The target is a domain of human myosin phosphatase Rho-interacting protein (MPRIP), with the sequence KPIYGGWLLLAPDGTDFDNPVHRSRKWQRRFFILYEHGLLRYALDEMPTTLPQGTINMNQCTDVVDGEGRTGQKFSLCILTPEKEHFIRAETKEIVSGWLEMLMVYPR

The binder is a nanobody (VHH), whose starting sequence is EVQLVESGGGLVQPGGSLRLSCAASGFTFSDYAMAWYRQAPGKGRELVARIYSGGSTYYADSVKGRFTISRDNAKNTLYLQMNSLRPEDTAVYYCAAKLYYGRIDYSPSEYDYWGQGTLVTVSS

In silico complex, binder last:
């Protein structure tokens, strides 16, 4: 069932960090839950029954890398999947390090 | 060090009102779900109201329409306005906070931090 969770900031879908207009976009506060079968879901609040805003299938993830170079933001990660790139940001180094540890087991 | 300190309890007559406060420190208050629980003598601890970090609220049926949970993130303070109080509202009221960073288990008692409680007595 769920094995890890917390509030993170998520870059809006389709954000191009080389485009200055996109870099000013407000990151979206989402509650992320990682399930033991590899589904990473995010929603508008921490209730498990809330309909998710989206999901990331970590079983299809090709890489999880530091996001600072792409996003310009500390404590950010890029989750690469065949369909798209996902950018998340934590408030502290401790939080992002915990997420990286949990997510790094998935890339092939 | 995380601290939750409740205040505002006391003796009140049926039909009266009280406002409880919970002063929080040691964590980023605005990122946490906060709740009020109560425990009557000889009974288990029960949820009264919850306010999520996004502002959504939940109330137990027994208090809906009479109690209002709110938070002031600038003051790191959680509130419970209790109106139309009844003898069955007599209990120790606890402030609780849920930290979702890290490993999680959705067991019913998964609040990370609890206050010491404040006594509310509703009696003639």
């Amino acid at each position: 069932k769920p094995i890890y969770g917390g509030w993170l900031l998520l870059a809006p879908d389709g954000t191009d960090f080389d485009n200055p207009v996109h870099r000013s976009r407000k990151w979206q506060r989402r509650f992320f839950i990682l399930y033991e079968h590899g589904l990473l879901r995010y929603a508008l609040d921490e209730m498990p029954t809330t309909l998710p805003q989206g999901t990331i299938n970590m079983n299809q993830c090709t890489d999880v890398v530091d996001g600072e170079g792409r996003t310009g933001q500390k404590f950010s990660l890029c989750i690469l999947t065949p369909e798209k790139e996902h950018f998340i940001r934590a408030e502290t180094k401790e939080i992002v390090s915990g997420w990286l540890e949990m997510l790094m087991v998935y890339p092939r | 060090e995380v601290q939750l300190v409740e205040s505002g309890g006391g003796l009140v007559q049926p039909g009266g009102s009280l406002r409880l406060s919970c002063a929080a420190s040691g964590f980023t208050f605005s990122d946490y779900a906060m709740a009020w629980y109560r425990q009557a003598p000889g009974k288990g601890r029960e949820l009264v109201a919850r306010i999520y970090s996004g502002g959504s609220t939940y109330y137990a049926d027994s208090v809906k329409g009479r109690f209002t949970i709110s938070r002031d993130n600038a003051k790191n303070t959680l509130y419970l306005q209790m109106n139309s109080l009844r003898p069955e509202d007599t209990a120790v009221y606890y402030c609780a906070a849920k930290l979702y960073y890290g490993r999680i288990d959705y067991s019913p008692s998964e609040y990370d931090y609890w206050g010491q409680g404040t006594l509310v007595t509703v009696s003639s």

The site on the target centres on strands bearing the aromatic residues Y4, W7 and F31, the small G5 and G6, and the basic R29. Its loops contribute the acids D45, E46 and E91, and its helical parts the nonpolar I95 and M102. Numbering is sequential along each chain and follows no antibody scheme. All structures and binding effects described here are computed, not measured in a laboratory. Each candidate is compared with the working design, the best so far, which is initially the starting nanobody.

Introduced into the binder, T28→R, S107→T and E110→A give a predicted affinity that is as poor as before. These substitutions in the binding loops CDR1 and CDR3 make the nanobody more positive, but neither version settles into a reliable position on the target. They are set aside.

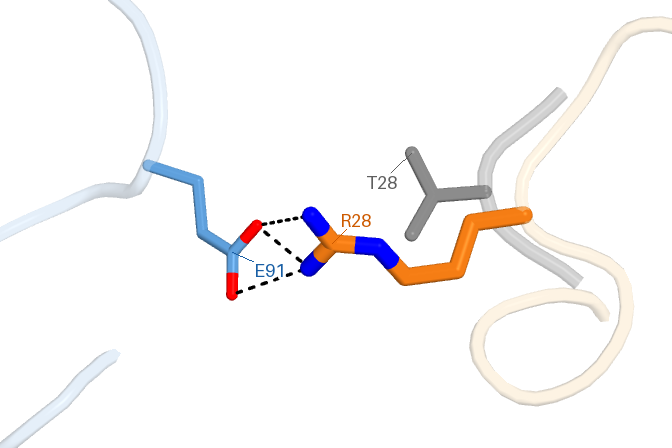
Binder T28→R beside target E91, with the old side chain gray, the new one orange and the target blue. Only one of the repeated predictions is pictured each time, with dashes for its possible hydrogen bonds; a bond that most other predictions lack is treated as absent in the text.

For the binder in complex with the target, G54→E with Y101→S is computed to be an affinity-neutral change. An acid in CDR2 and the loss of a ring in CDR3 leave the placement just as uncertain, and the starting design stays.

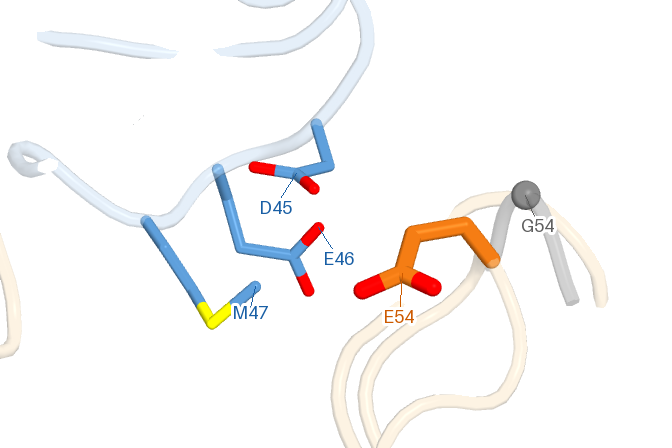
Binder G54→E with target D45, E46 and M47.

What T28→N, Y52→M, S53→Y and Y100→K produce in the model is unaltered, equally poor binding. All three loops change without yielding a dependable complex, and nothing is kept.

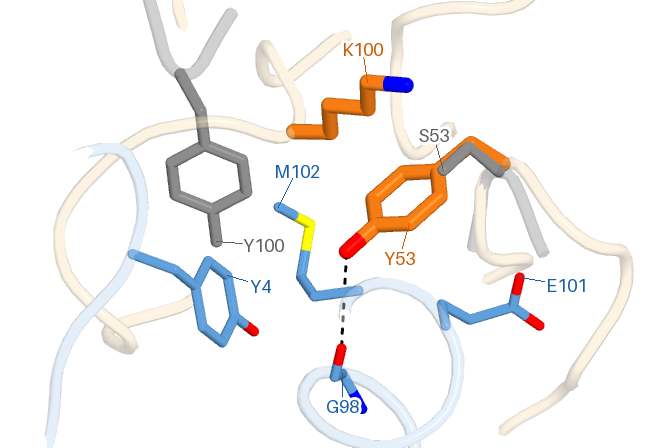
Binder S53→Y and Y100→K with target Y4, G98, E101 and M102, the old binder laid onto the new pose.

What T28→R, S107→T, P108→E and E110→A do to predicted binding is improve it. This candidate differs from the first only by P108→E, so that substitution makes the difference in this background. Replacing proline may free the CDR3 backbone, or the added charge may help, but the placement remains too uncertain for contacts to decide. All four substitutions enter the working design.

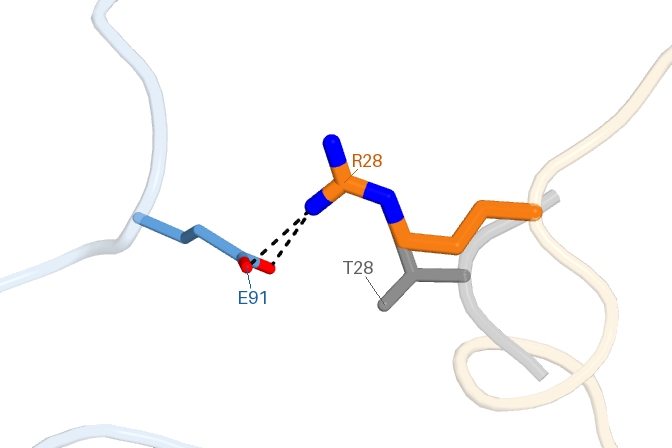
Binder T28→R with target E91.

Introduced into CDR3, L99→W, Y101→T and I104→F give a modelled affinity that is roughly conserved. Contacts can be described here, as they cannot for the working design. Binder W99 and T101 rest on target I95, while F104 lies against target P2, I3, Y4, F31, I33 and P48 and forms a main-chain hydrogen bond with I3. This plausible nonpolar packing brings no clear advantage, and the candidate is dropped.

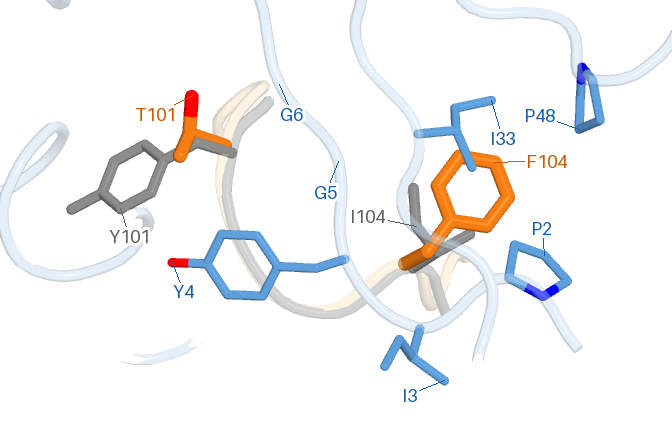
Binder I104→F and Y101→T with target P2, I3, Y4, G5, G6, I33 and P48.

In the modelled complex, Y106→W is an affinity-reducing change. Tryptophan enlarges this CDR3 side chain and removes its hydroxyl. Either could matter, but neither version is placed well enough to tell. Tyrosine stays.

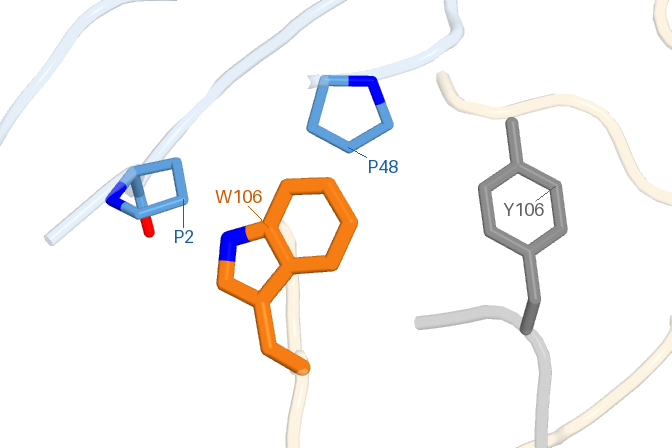
Binder Y106→W with target P2 and P48, the old binder laid onto the new pose.

What L99→M and Y101→R produce is much tighter predicted binding. The nanobody now takes a defined position, although its M99 makes no lasting contact and R101 only grazes target G5 and G6. Such slight contacts do not explain so large a gain, and this candidate cannot separate the two CDR3 substitutions. Both are carried forward.

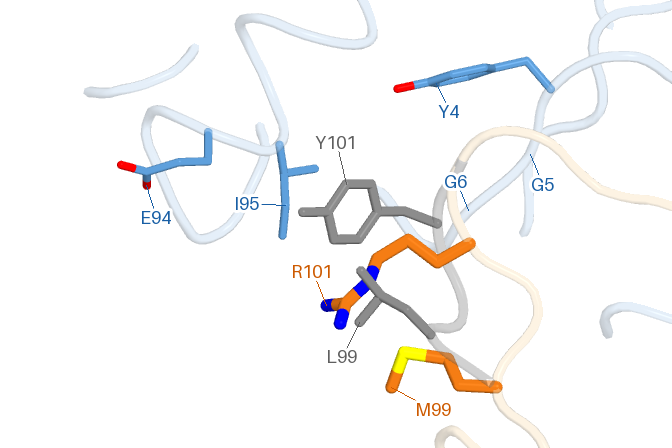
Binder Y101→R and L99→M with target Y4, G5, G6, E94 and I95.

What D31→W does to computed binding is reduce it. In CDR1, D31 lies against target W7, hydrogen-bonds to it through the backbone and forms a salt bridge with target R29. Tryptophan keeps the W7 contacts but can only lean on R29. Elsewhere, binder I104 gains contact with target F31, but G54 loses its hydrogen bond to target D45, and R103 leaves target Y4 and M102. Added bulk seems a poor exchange for the charge pair, and D31 is retained.

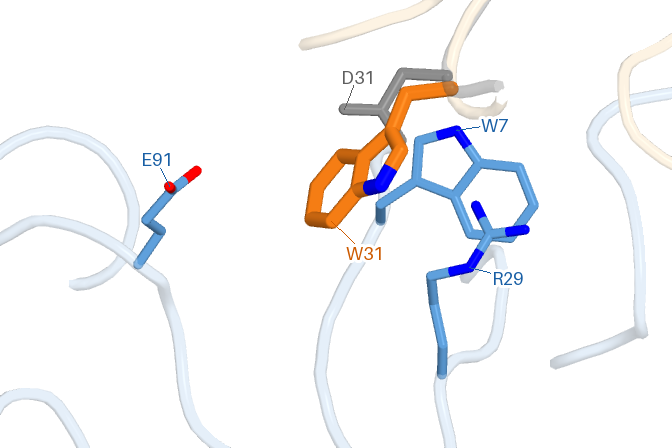
Binder D31→W with target W7, R29 and E91.

Introduced together, G55→N and R101→H give a predicted affinity that is severely compromised. Beforehand, G55 in CDR2 merely brushes target D45, as R101 does target G5 and G6; afterwards, the whole nanobody lacks a reliable position. The cause could be the loss of glycine's flexibility or of arginine's reach and charge. Neither substitution is kept.

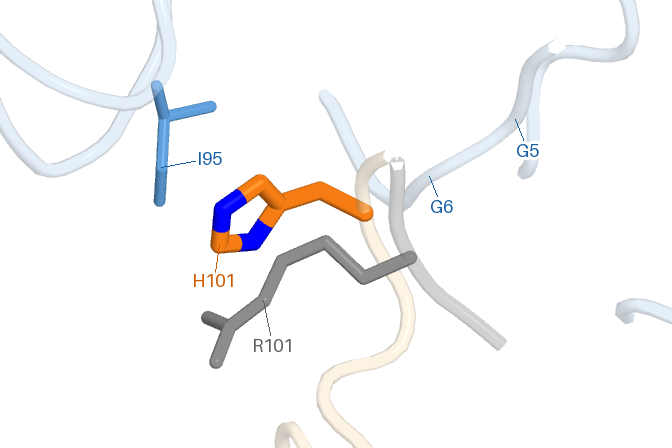
Binder R101→H with target G5, G6 and I95.

For the bound nanobody, M99→L with S109→D is predicted to be an affinity-enhancing change. The restored leucine lightly touches target W7, where methionine had no lasting partner, and position 109 holds no stable contact as either serine or aspartate. An indirect effect on the shape of CDR3 is possible, but neither substitution can be credited alone. Both join the working design.

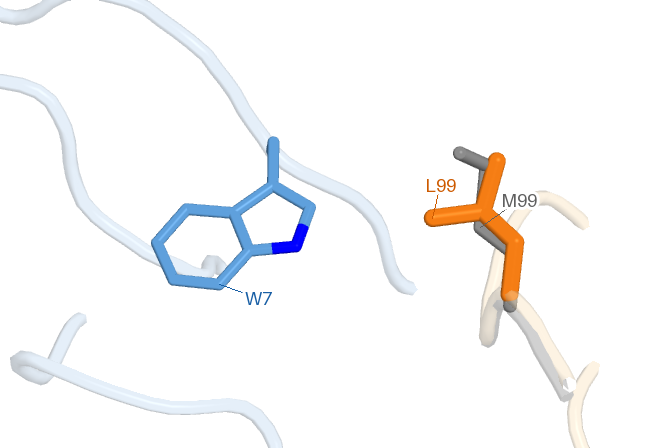
Binder M99→L with target W7.

What S30→E produces is essentially unaltered binding in the model. Neither residue at this CDR1 position engages the target steadily. Binder Y52 and S56 gain contacts with target D45, and S56 a hydrogen bond to target T50, while R103 parts from target M102. The shifts bring no net benefit, and serine stays.

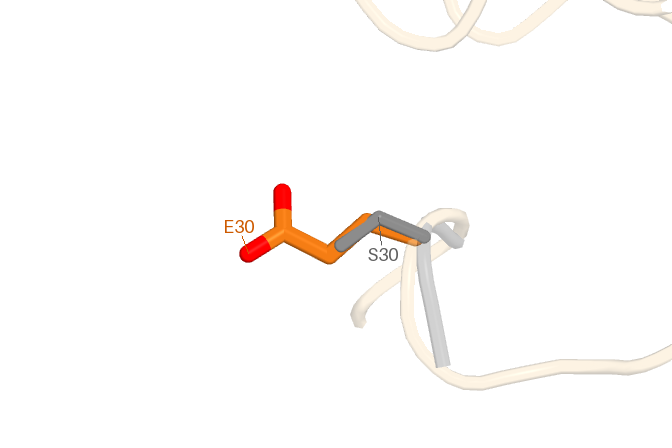
Binder S30→E, with no target residue near enough to be drawn.

What A33→V and D109→G do to expected binding is reduce it. In CDR1, A33 makes a backbone hydrogen bond to target E46, which valine replaces with simple packing. Binder G54 also loses its bond to target D45, though S30, Y52 and S53 gain contacts. A branched side chain may crowd the acidic loop, or glycine at 109, still without a steady partner, may loosen CDR3. The working design stands.

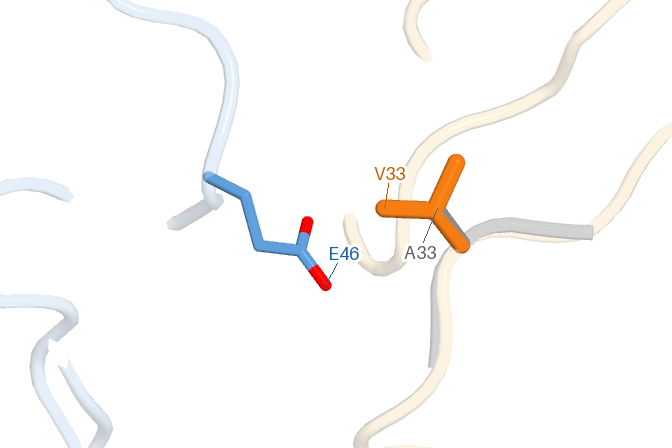
Binder A33→V with target E46.

Introduced alone, R101→H gives a computed affinity that is severely compromised. In the working design, R101 lies against target I95; with histidine, the complex is no longer well defined. This substitution could therefore account for the earlier loss alongside G55→N. A long, flexible cation appears to suit the position better than a short, mostly neutral ring, although no salt bridge explains the preference. Arginine is retained.

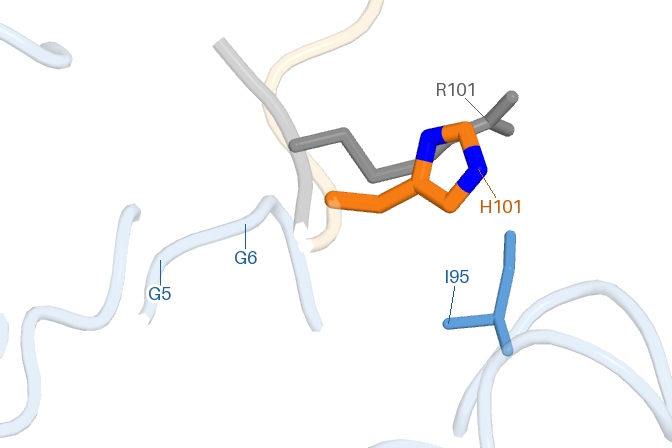
Binder R101→H with target G5, G6 and I95.

For the binder on its target, S30→Y with D109→G is modelled as an affinity-reducing change. Unlike serine, Y30 lies against target R29 and hydrogen-bonds to it, but G54 loses its bond to target D45 and I104 its contact with target P2. Position 109 again has no lasting partner. Both candidates carrying D109→G fare worse, which suggests a role for the aspartate, though neither isolates it. The pair is discarded.

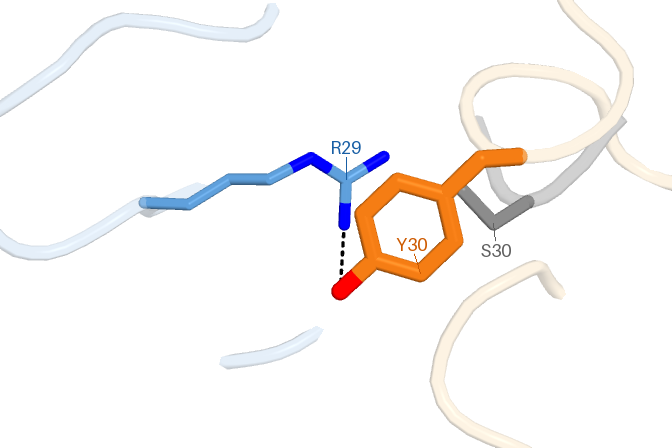
Binder S30→Y with target R29.

The best design overall carries T28→R, Y101→R, S107→T, P108→E, S109→D and E110→A. It is predicted to bind far better than the start, with moderate confidence in its interface, and its sequence is EVQLVESGGGLVQPGGSLRLSCAASGFRFSDYAMAWYRQAPGKGRELVARIYSGGSTYYADSVKGRFTISRDNAKNTLYLQMNSLRPEDTAVYYCAAKLYRGRIDYTEDAYDYWGQGTLVTVSS

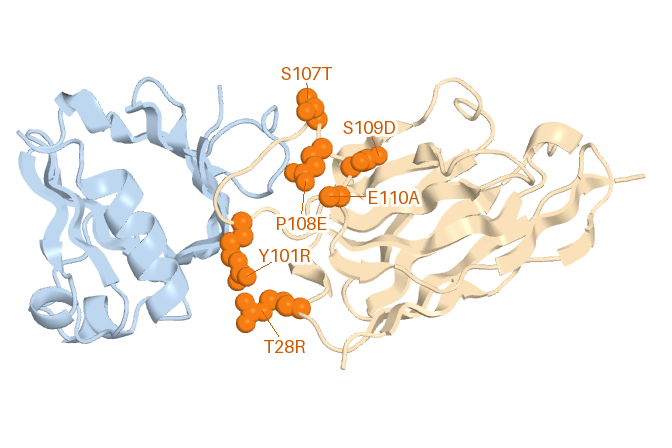
The whole final complex, with the target pale blue, the binder pale orange and the side chains that differ from the start as orange spheres.

The predictions favor a binder whose CDR3 covers the target's nonpolar surface with long or aromatic side chains. Binder R101 rests on target I95, Y100 on target F31 and E46, R103 on target Y4 and M102, and I104 on target P2, Y4 and G5. Binder G102 pairs its backbone with target G5, while Y106 covers target P2, I33 and P48 and hydrogen-bonds to the E46 backbone.

In the other loops they favor complementary charges and small residues. Binder D31 pairs with target R29 beside W7, and R28 with target E91, despite lying near the like-charged R29. Binder A33, S53 and G54 hydrogen-bond to the target's D45–E46 loop, and Y52 and S56 lie against target M47. Away from the interface, glutamate is preferred to proline at binder position 108, and aspartate is the safer choice at 109. The substitutions to avoid are histidine at 101 above all, tryptophan at 31 or 106 and, less certainly, valine at 33, tyrosine at 30 and glycine at 109.